# Antibody substitutions against an Arthrobacter antibiotic biosynthesis monooxygenase

The surface this antibody Fv covers on the Arthrobacter antibiotic biosynthesis monooxygenase centres on a methionine-bearing loop that runs into an acidic strand. Helices lie to one side, and another strand and its neighbouring loops add nonpolar surface.

Target: METSAYAIVHFFPGGTKDQYEASVAAAHPGEGQRPPGQIFHAAGPSDGGWRVIAIHESKESWESFRDSTLMPLLQKGVEGGFTTMPEATEIPLHNLLM

Starting Fv: VH: EVQLVQSGAEVKKPGESLKISCKGSGYGFSNMVIGWVRQMPGKGLEWMGMIEIADGLTYYSEKFKVQVTISADKSISTAYLQWSSLKASDTAMYYCARLAQSRTYNKDYWGQGTLVTVSS VL: DIVMTQTPLSLSVTPGQPASISCRSSQSLLQSGGNTNVHWYLQKPGQSPQLLIYEVSNRASGVPDRFSGSGSGTDFTLKISRVEAEDVGVYYCMQFTIVNTTFGQGTKVEIK

The two are predicted to dock like this:
């Protein structure tokens, strides 16, 4: 079985834990829950900012979440959330062992 | 070193469509956030919006969100600014840029500008 | 929208003399986490803008130490301790947030 899993790593320059928690509260369906189609989520401080690692079951799953949830929130703004656009690294996964 | 090279000057008529480009080179372009800035003749700088190249996340300033489309094709390291129907008031210089956002990313990169002239 | 108001809009300076440019925001720019994303740019004649100062007071790489920035809250200042011929152009302050990024209207600096 091939994997269509798709990883995206976002780095928020100057981002903080509090900004991350506010942003997640707005973007995720509930406390401790991941968006539909997101099979992995991890985040922490990195390089003077905040880094978020997400794996979706497919690129299409990521695009659905991006279009239905993240873009509307970006346009509206999240009180207390990240104030910089993240830099992103996409990885169409060759292998996924969890 | 990052370089941003924009498409050439355009002369258009009202009602025509237009898509101008900002091609990046150098390490890390596909990870960047690229913004668009308008400068009308003899006027100051206006922020239009931005796009994250890798994942297509976009933001539009309120003034511009129904007037233009910002997009990217990361396979050719290119961001775009597009109008479906130009107006004479769209006559301006348009810059693409990657702006500093923190002490970690404390360098700016600017394209050379694309002059768009819209007249009948 | 956050309005950034620059004063003066035009400045004519004798070479070697100081210059000072004020930028005032319509509301306080303190952000969560304590950062203030106010930047200063110079656009020389016929050129793209270039970054001078980021986050209120930090000089960008290659910017001479005669340029300095200061301020907090709603009031921000760019100072040039000794204006040189190469400093002519239009200076812009800018505030940056995801939802509201705006430039000041610009200050034209000329040599007298």
């Amino acid at each position: 079985m091939e994997t269509s899993a798709y990883a995206i790593v976002h780095f928020f320059p100057g981002g903080t834990k509090d900004q991350y928690e506010a942003s997640v509260a707005a973007a995720h369906p509930g406390e401790g829950q991941r968006p539909p189609g997101q099979i992995f989520h991890a985040a922490g401080p990195s390089d003077g900012g905040w880094r978020v690692i997400a794996i979706h079951e497919s690129k299409e799953s990521w695009e659905s979440f991006r279009d239905s949830t993240l873009m509307p929130l970006l346009q509206k703004g999240v009180e207390g959330g990240f104030t910089t656009m993240p830099e992103a690294t996409e990885i169409p996964l060759h292998n996924l062992l969890m | 070193e990052v370089q941003l090279v924009q498409s050439g000057a355009e002369v258009k008529k009202p009602g025509e469509s237009l898509k101008i480009s900002c091609k990046g080179s150098g390490y890390g372009f596909s990870n960047m956030v690229i913004g668009w800035v308008r400068q009308m003749p003899g006027k100051g700088l206006e922020w239009m919006g931005m796009i994250e190249i890798a994942d297509g996340l976009t933001y539009y300033s309120e003034k511009f969100k129904v007037q233009v489309t910002i997009s990217a094709d990361k396979s050719i390291s290119t961001a775009y600014l597009q109008w479906s129907s130009l107006k004479a008031s769209d006559t301006a210089m348009y810059y693409c840029a990657r702006l500093a956002q923190s002490r970690t990313y404390n360098k700016d990169y600017w394209g050379q500008g694309t002059l768009v002239t819209v007249s009948s | 929208d956050i309005v950034m108001t620059q004063t003066p809009l035009s400045l004519s300076v004798t070479p070697g003399q100081p210059a000072s440019i004020s930028c005032r925001s319509s509301q306080s720019l303190l952000q969560s986490g304590g950062n203030t994303n106010v930047h200063w740019y110079l656009q020389k004649p016929g050129q793209s803008p270039q970054l001078l100062i980021y986050e209120v007071s930090n000089r960008a790489s290659g910017v001479p130490d005669r340029f300095s920035g200061s301020g907090s809250g709603t009031d921000f200042t760019l100072k040039i301790s000794r204006v040189e011929a190469e400093d002519v152009g239009v200076y812009y302050c800018m505030q940056f947030t995801i939802v509201n990024t705006t430039f000041g209207q610009g200050t034209k600096v000329e040599i007298k």

All structures and outcomes here are computed predictions, so real binding may differ. Numbering is sequential along each chain. Antibody residues are marked VH or VL, and each trial is compared with the incumbent, the best design so far.

## Trial 1: VH Asn31→Met

VH Asn31, in CDR-H1, only grazes target Glu87, Ala88 and Thr89. With methionine there, the design scores below the incumbent. No reliable pose emerges, but a longer, nonpolar side chain may be a poor match for this largely polar strand.

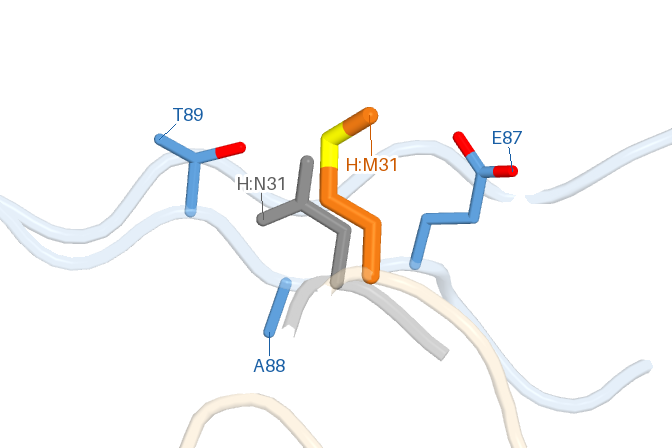
VH Asn31→Met beside target Glu87, Ala88 and Thr89, with the old side chain gray, the new one orange and target residues blue. In every panel, a dashed line is a polar contact in that particular model; the text goes by what most predictions agree on, which may be fewer bonds.

## Trial 2: VH Arg98→Glu

In CDR-H3, VH Arg98 forms a salt bridge with target Glu87. The glutamate variant is predicted to bind far worse, and its placement is uncertain. The likely cause is repulsion, since the substitution brings a negative charge toward an acidic residue.

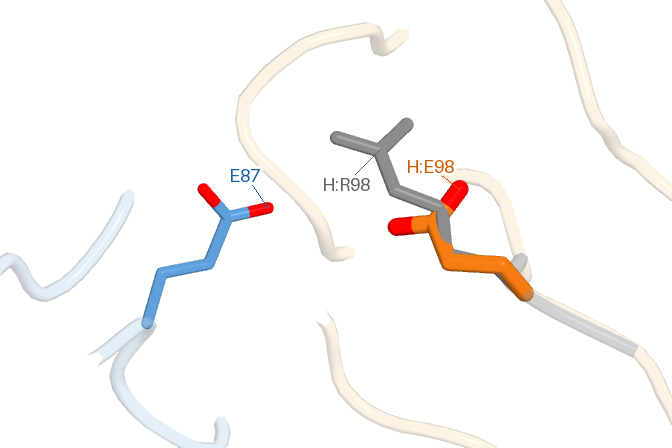
VH Arg98→Glu overlaid on the incumbent's pose, near target Glu87.

## Trial 3: VH Gln101→Arg/Tyr105→Asn

VH Gln101 rests against target Thr84 and hydrogen-bonds to the Met85 backbone. VH Tyr105 covers target Phe11, Pro13 and Glu87, with a hydrogen bond to the last. The pair scores below the incumbent and yields no dependable complex. Asparagine probably cannot cover what the aromatic ring does, though arginine may share the blame.

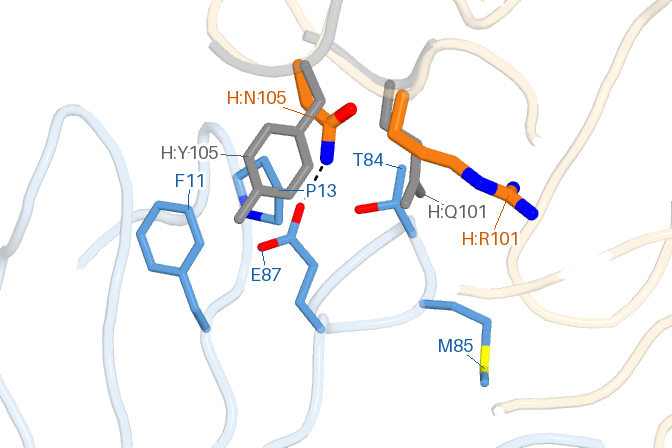
VH Gln101→Arg/Tyr105→Asn with target Phe11, Pro13, Thr84, Met85 and Glu87.

## Trial 4: VH Thr104→Val

VH Thr104, also in CDR-H3, touches target Phe11 and hydrogen-bonds to the Asp47 backbone. The valine variant is predicted to bind better and becomes the incumbent.

Valine gives up the hydrogen bond and lies against target Phe11 and Gly48. Elsewhere, VH Ala54 gains contact with target Glu90, and VH Gln101 settles against target Met85. Swapping a hydroxyl for a methyl preserves the branched shape and plausibly suits the nonpolar phenylalanine ring.

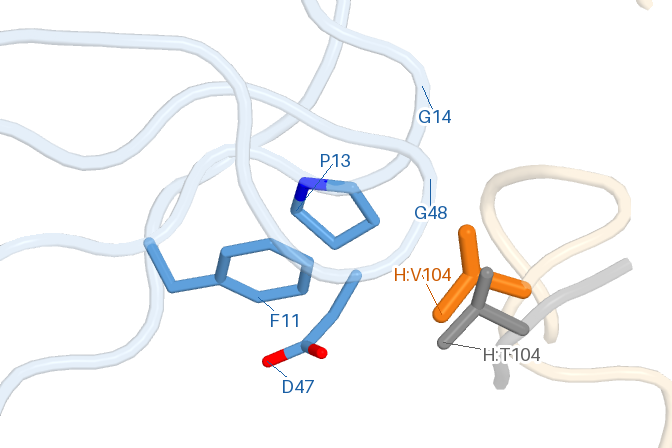
VH Thr104→Val among target Phe11, Pro13, Asp47 and Gly48.

## Trial 5: VH Asp55→Ser/VL Phe96→Leu

VH Asp55, in CDR-H2, contacts target Ile8, Trp62 and Ala88, and hydrogen-bonds to His10 and, through its own backbone, to Arg66. VL Phe96, in CDR-L3, skims target Thr83 and Thr84. Together the substitutions score below the incumbent.

Serine retains only target Trp62 and Arg66, while leucine reaches target Met85. Nearby VL residues gain packing, but hydrogen bonds to target Gln75 and Thr83 disappear elsewhere. Losing these and the His10 bond may outweigh the gains, although neither substitution is tested alone.

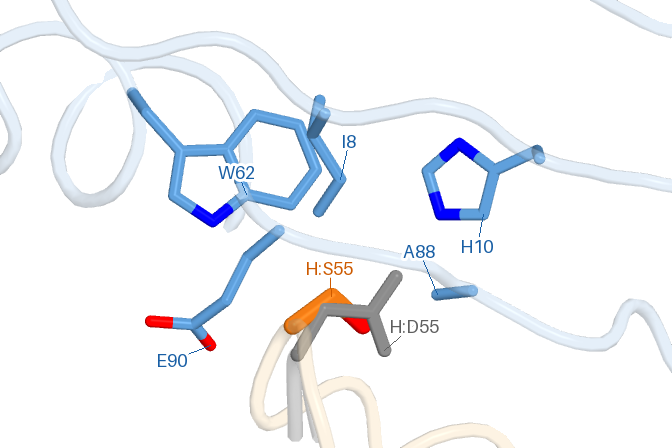
VH Asp55→Ser with target Ile8, His10, Trp62 and Ala88.

## Trial 6: VH Leu57→Ile/VL Ile98→Pro

VH Leu57, in CDR-H2, leans on the target's helical Arg66 and Leu70. VL Ile98, in CDR-L3, nestles among target Leu74, Thr83, Thr84 and Met85, sharing a backbone-to-backbone hydrogen bond with Thr83. This variant is predicted to bind worse.

The new isoleucine adds target Met71 and Leu74, but proline keeps only Met85, and contacts along the acidic strand rearrange. Proline has no amide hydrogen to donate and constrains the backbone, which could explain the lost contacts with the target loop.

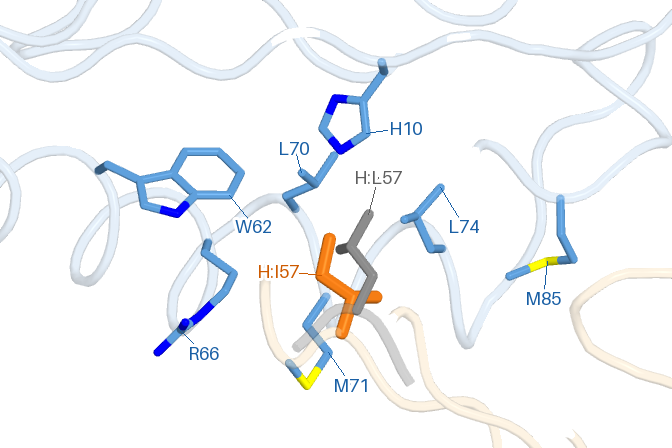
VH Leu57→Ile against target Arg66, Leu70, Met71 and Leu74.

## Trial 7: VH Asn31→Asp/VL Ile98→Thr

VH Asn31 sits at the fringe of the acidic strand, and VL Ile98 spans target Leu74 and the Thr83–Met85 loop. The combination scores far below the incumbent, with no trustworthy pose. Aspartate may be repelled by target Glu87, and threonine offers less nonpolar surface than isoleucine. Either or both could be responsible.

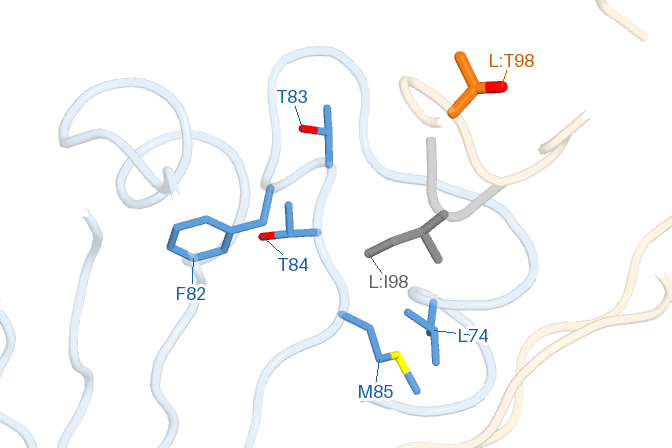
VL Ile98→Thr overlaid on the incumbent's pose, with target Leu74, Thr83, Thr84 and Met85.

## Trial 8: VH Asn31→Leu/Leu57→Met

VH Asn31 brushes target Glu87 through Thr89, while VH Leu57 meets target Arg66 and Leu70. Predicted binding is far worse with both replaced, and the new contacts cannot be assigned. A nonpolar residue at VH 31 may again be unwelcome, and flexible methionine may fit the helix less snugly than leucine.

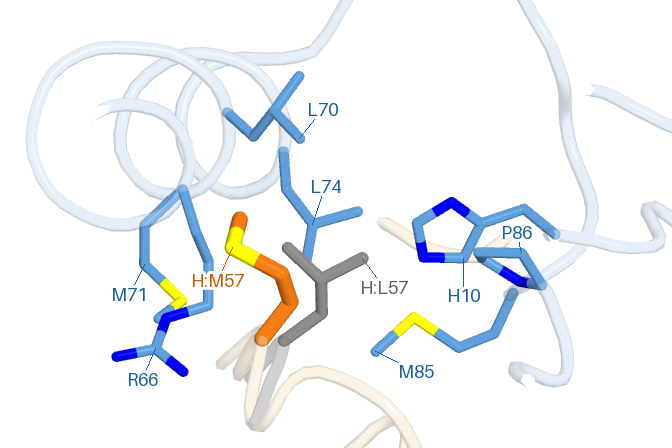
VH Leu57→Met overlaid on the incumbent's pose, near target Arg66, Leu70, Met71 and Leu74.

## Trial 9: VL Gly33→Asn

VL Gly33, in CDR-L1, has no consistent contact with the target. Asparagine here scores below the incumbent and leaves the pose unresolved. Contacts do not explain this, though the loop might need glycine's backbone freedom.

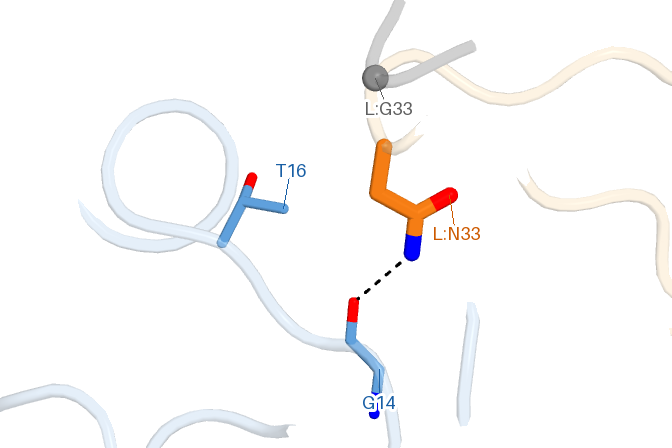
VL Gly33→Asn with target Gly14 and Thr16.

## Trial 10: VH Val33→Phe/VL Asn35→Ser

VH Val33, in CDR-H1, presses on target Met85, and VL Asn35, in CDR-L1, just reaches target Gly14. The double substitution is predicted to bind far worse. Without a reliable structure, one guess is that phenylalanine crowds the methionine, but a contribution from serine cannot be excluded.

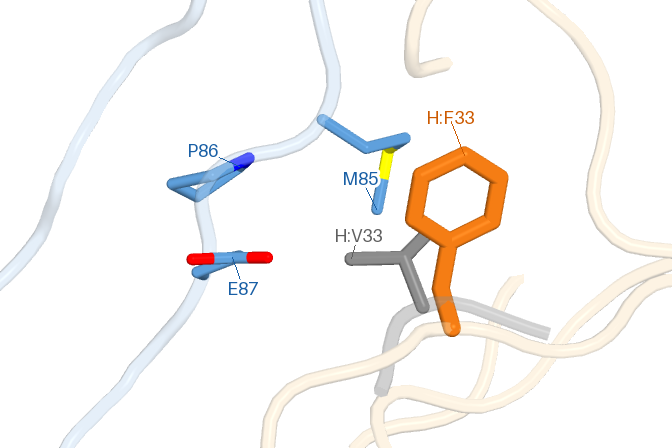
VH Val33→Phe beside target Met85, Pro86 and Glu87.

## Trial 11: VH Leu57→Val

This time VH Leu57, the partner of target Arg66 and Leu70, changes alone. Valine scores far below the incumbent, and the complex is poorly defined. Both side chains are hydrophobic, so reach and shape probably matter: valine is a carbon shorter and branches closer to the backbone.

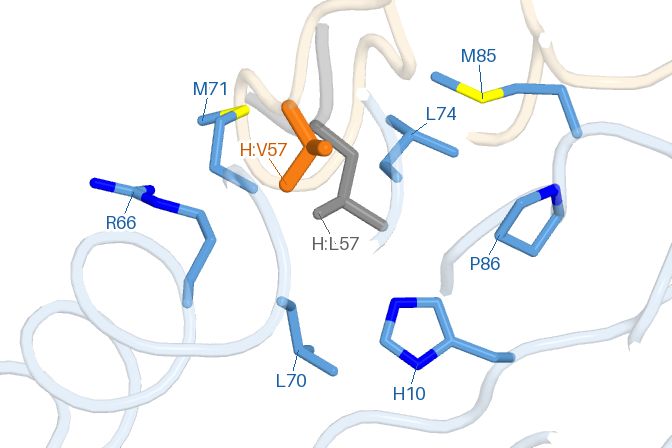
VH Leu57→Val overlaid on the incumbent's pose, with target Arg66, Leu70, Met71 and Leu74.

## Trial 12: VH Glu52→Ser

VH Glu52, in CDR-H2, lies against target Glu87 and Ala88. With serine, the design is predicted to bind far better and takes over as incumbent, retaining VH Val104.

Serine makes only glancing contact with target Met85, Pro86 and Ala88. The salt bridge from VH Arg98 disappears, as do the contacts of VH Ala54 with target Glu90 and VH Asp55 with target Ile8. Improvement despite these losses suggests that holding a carboxylate against target Glu87 is costly.

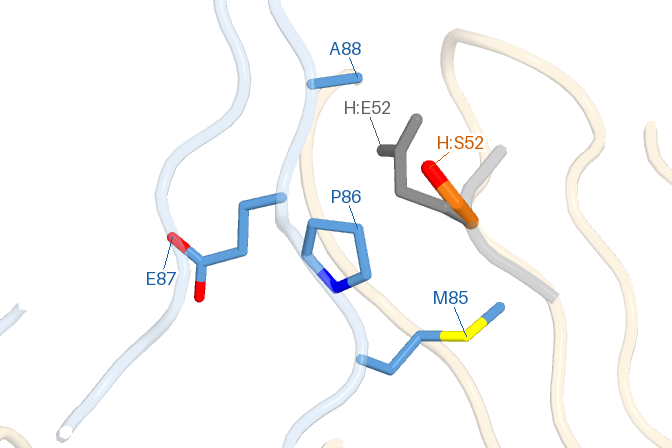
VH Glu52→Ser along target Met85, Pro86, Glu87 and Ala88.

## Trial 13: VH Met32→Lys

VH Met32, in CDR-H1, makes no lasting target contact. Lysine scores about level with the incumbent, which stays in place. It does form a salt bridge with target Glu87, but the cost of desolvating the charges may cancel the attraction.

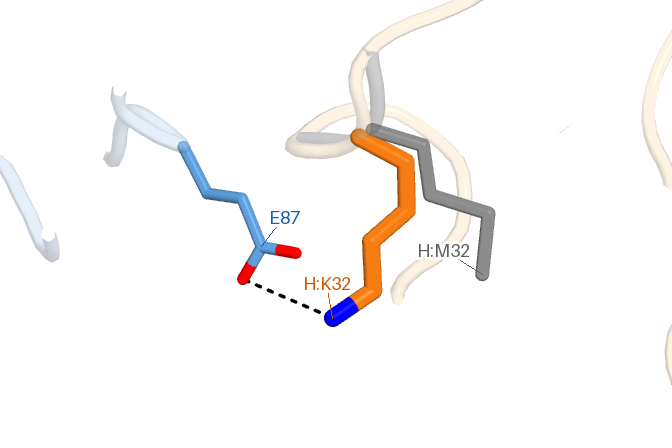
VH Met32→Lys and target Glu87.

## Trial 14: VH Thr58→Asn/Tyr59→Met

In CDR-H2, VH Thr58 lightly touches target Met71, Leu74, Gln75 and Met85, while VH Tyr59 rests on target Leu74 and Gln75. The result scores below the incumbent.

Asparagine remains peripheral and methionine keeps the tyrosine's partners. However, VH Leu57 loses target Leu70, and the VH Tyr60 backbone loses its hydrogen bond to target Gln75. The pair may shift how this segment sits on the helix.

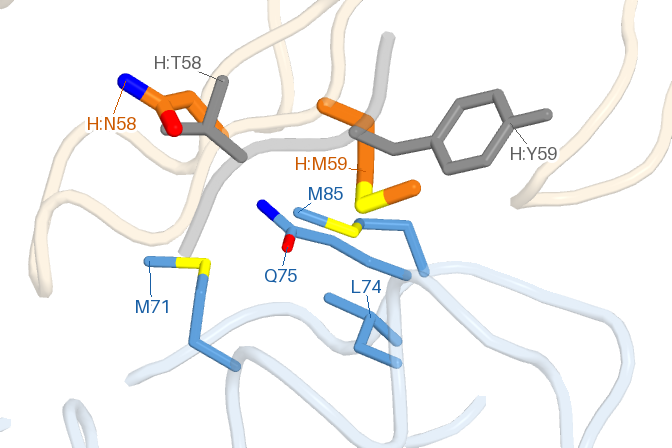
VH Thr58→Asn/Tyr59→Met with target Met71, Leu74, Gln75 and Met85.

## Trial 15: VH Met32→Lys/Ala54→Gly

VH Met32 lacks a steady partner, and VH Ala54, in CDR-H2, contacts target Ala88. This pair scores above the incumbent, and both substitutions are kept.

Lysine again pairs with target Glu87, while glycine only skirts target Ala88 and Glu90. New hydrogen bonds join the backbones of VH Asn31 and target Ala88, and link VH Ser52 to the target Pro86 backbone. Since lysine alone makes little difference, glycine appears to matter, by itself or with lysine. Removing the methyl may let the loops settle closer to the strand.

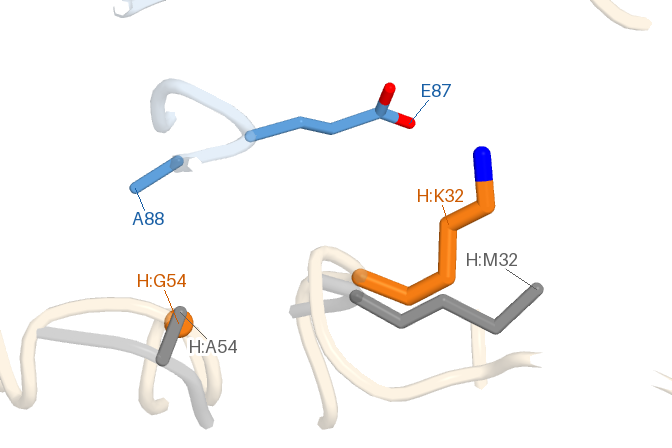
VH Met32→Lys/Ala54→Gly beside target Glu87 and Ala88.

## The design with VH Met32→Lys/Glu52→Ser/Ala54→Gly/Thr104→Val

The best design overall carries these four substitutions, scores far above the start and has a confidently predicted interface.

Final Fv: VH: EVQLVQSGAEVKKPGESLKISCKGSGYGFSNKVIGWVRQMPGKGLEWMGMISIGDGLTYYSEKFKVQVTISADKSISTAYLQWSSLKASDTAMYYCARLAQSRVYNKDYWGQGTLVTVSS VL: DIVMTQTPLSLSVTPGQPASISCRSSQSLLQSGGNTNVHWYLQKPGQSPQLLIYEVSNRASGVPDRFSGSGSGTDFTLKISRVEAEDVGVYYCMQFTIVNTTFGQGTKVEIK

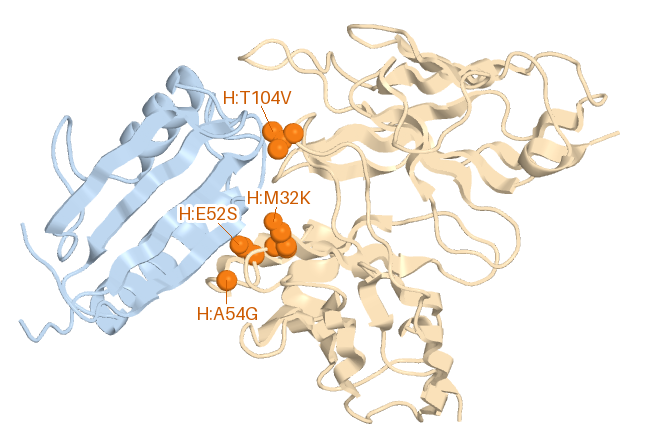
The whole final complex, with the target pale blue, the Fv pale orange and side chains that differ from the start as orange spheres.

## What this target wants from a binder

Along the acidic strand, the predictions favor small, uncharged residues at VH 52 and 54, with hydrogen bonds to the target backbone. VH Lys32 and framework VH Lys74 complement target Glu87 and Glu90, although an added salt bridge alone need not help.

Nonpolar patches appear to want closely fitted side chains: VH Val33, VH Met50 and VL Ile98 around target Met85, VH Leu57 on the helix, and VH Val104 against target Phe11. VH Asp55, Tyr59, Gln101 and Tyr105 add packing or hydrogen bonds and look worth retaining, though they are only changed in pairs.

The predictions argue against glutamate at VH 52 or 98, a larger nonpolar residue at VH 31, valine at VH 57 and asparagine at VL 33. Paired substitutions also suggest, less firmly, avoiding bulk at VH 33 and proline or threonine at VL 98.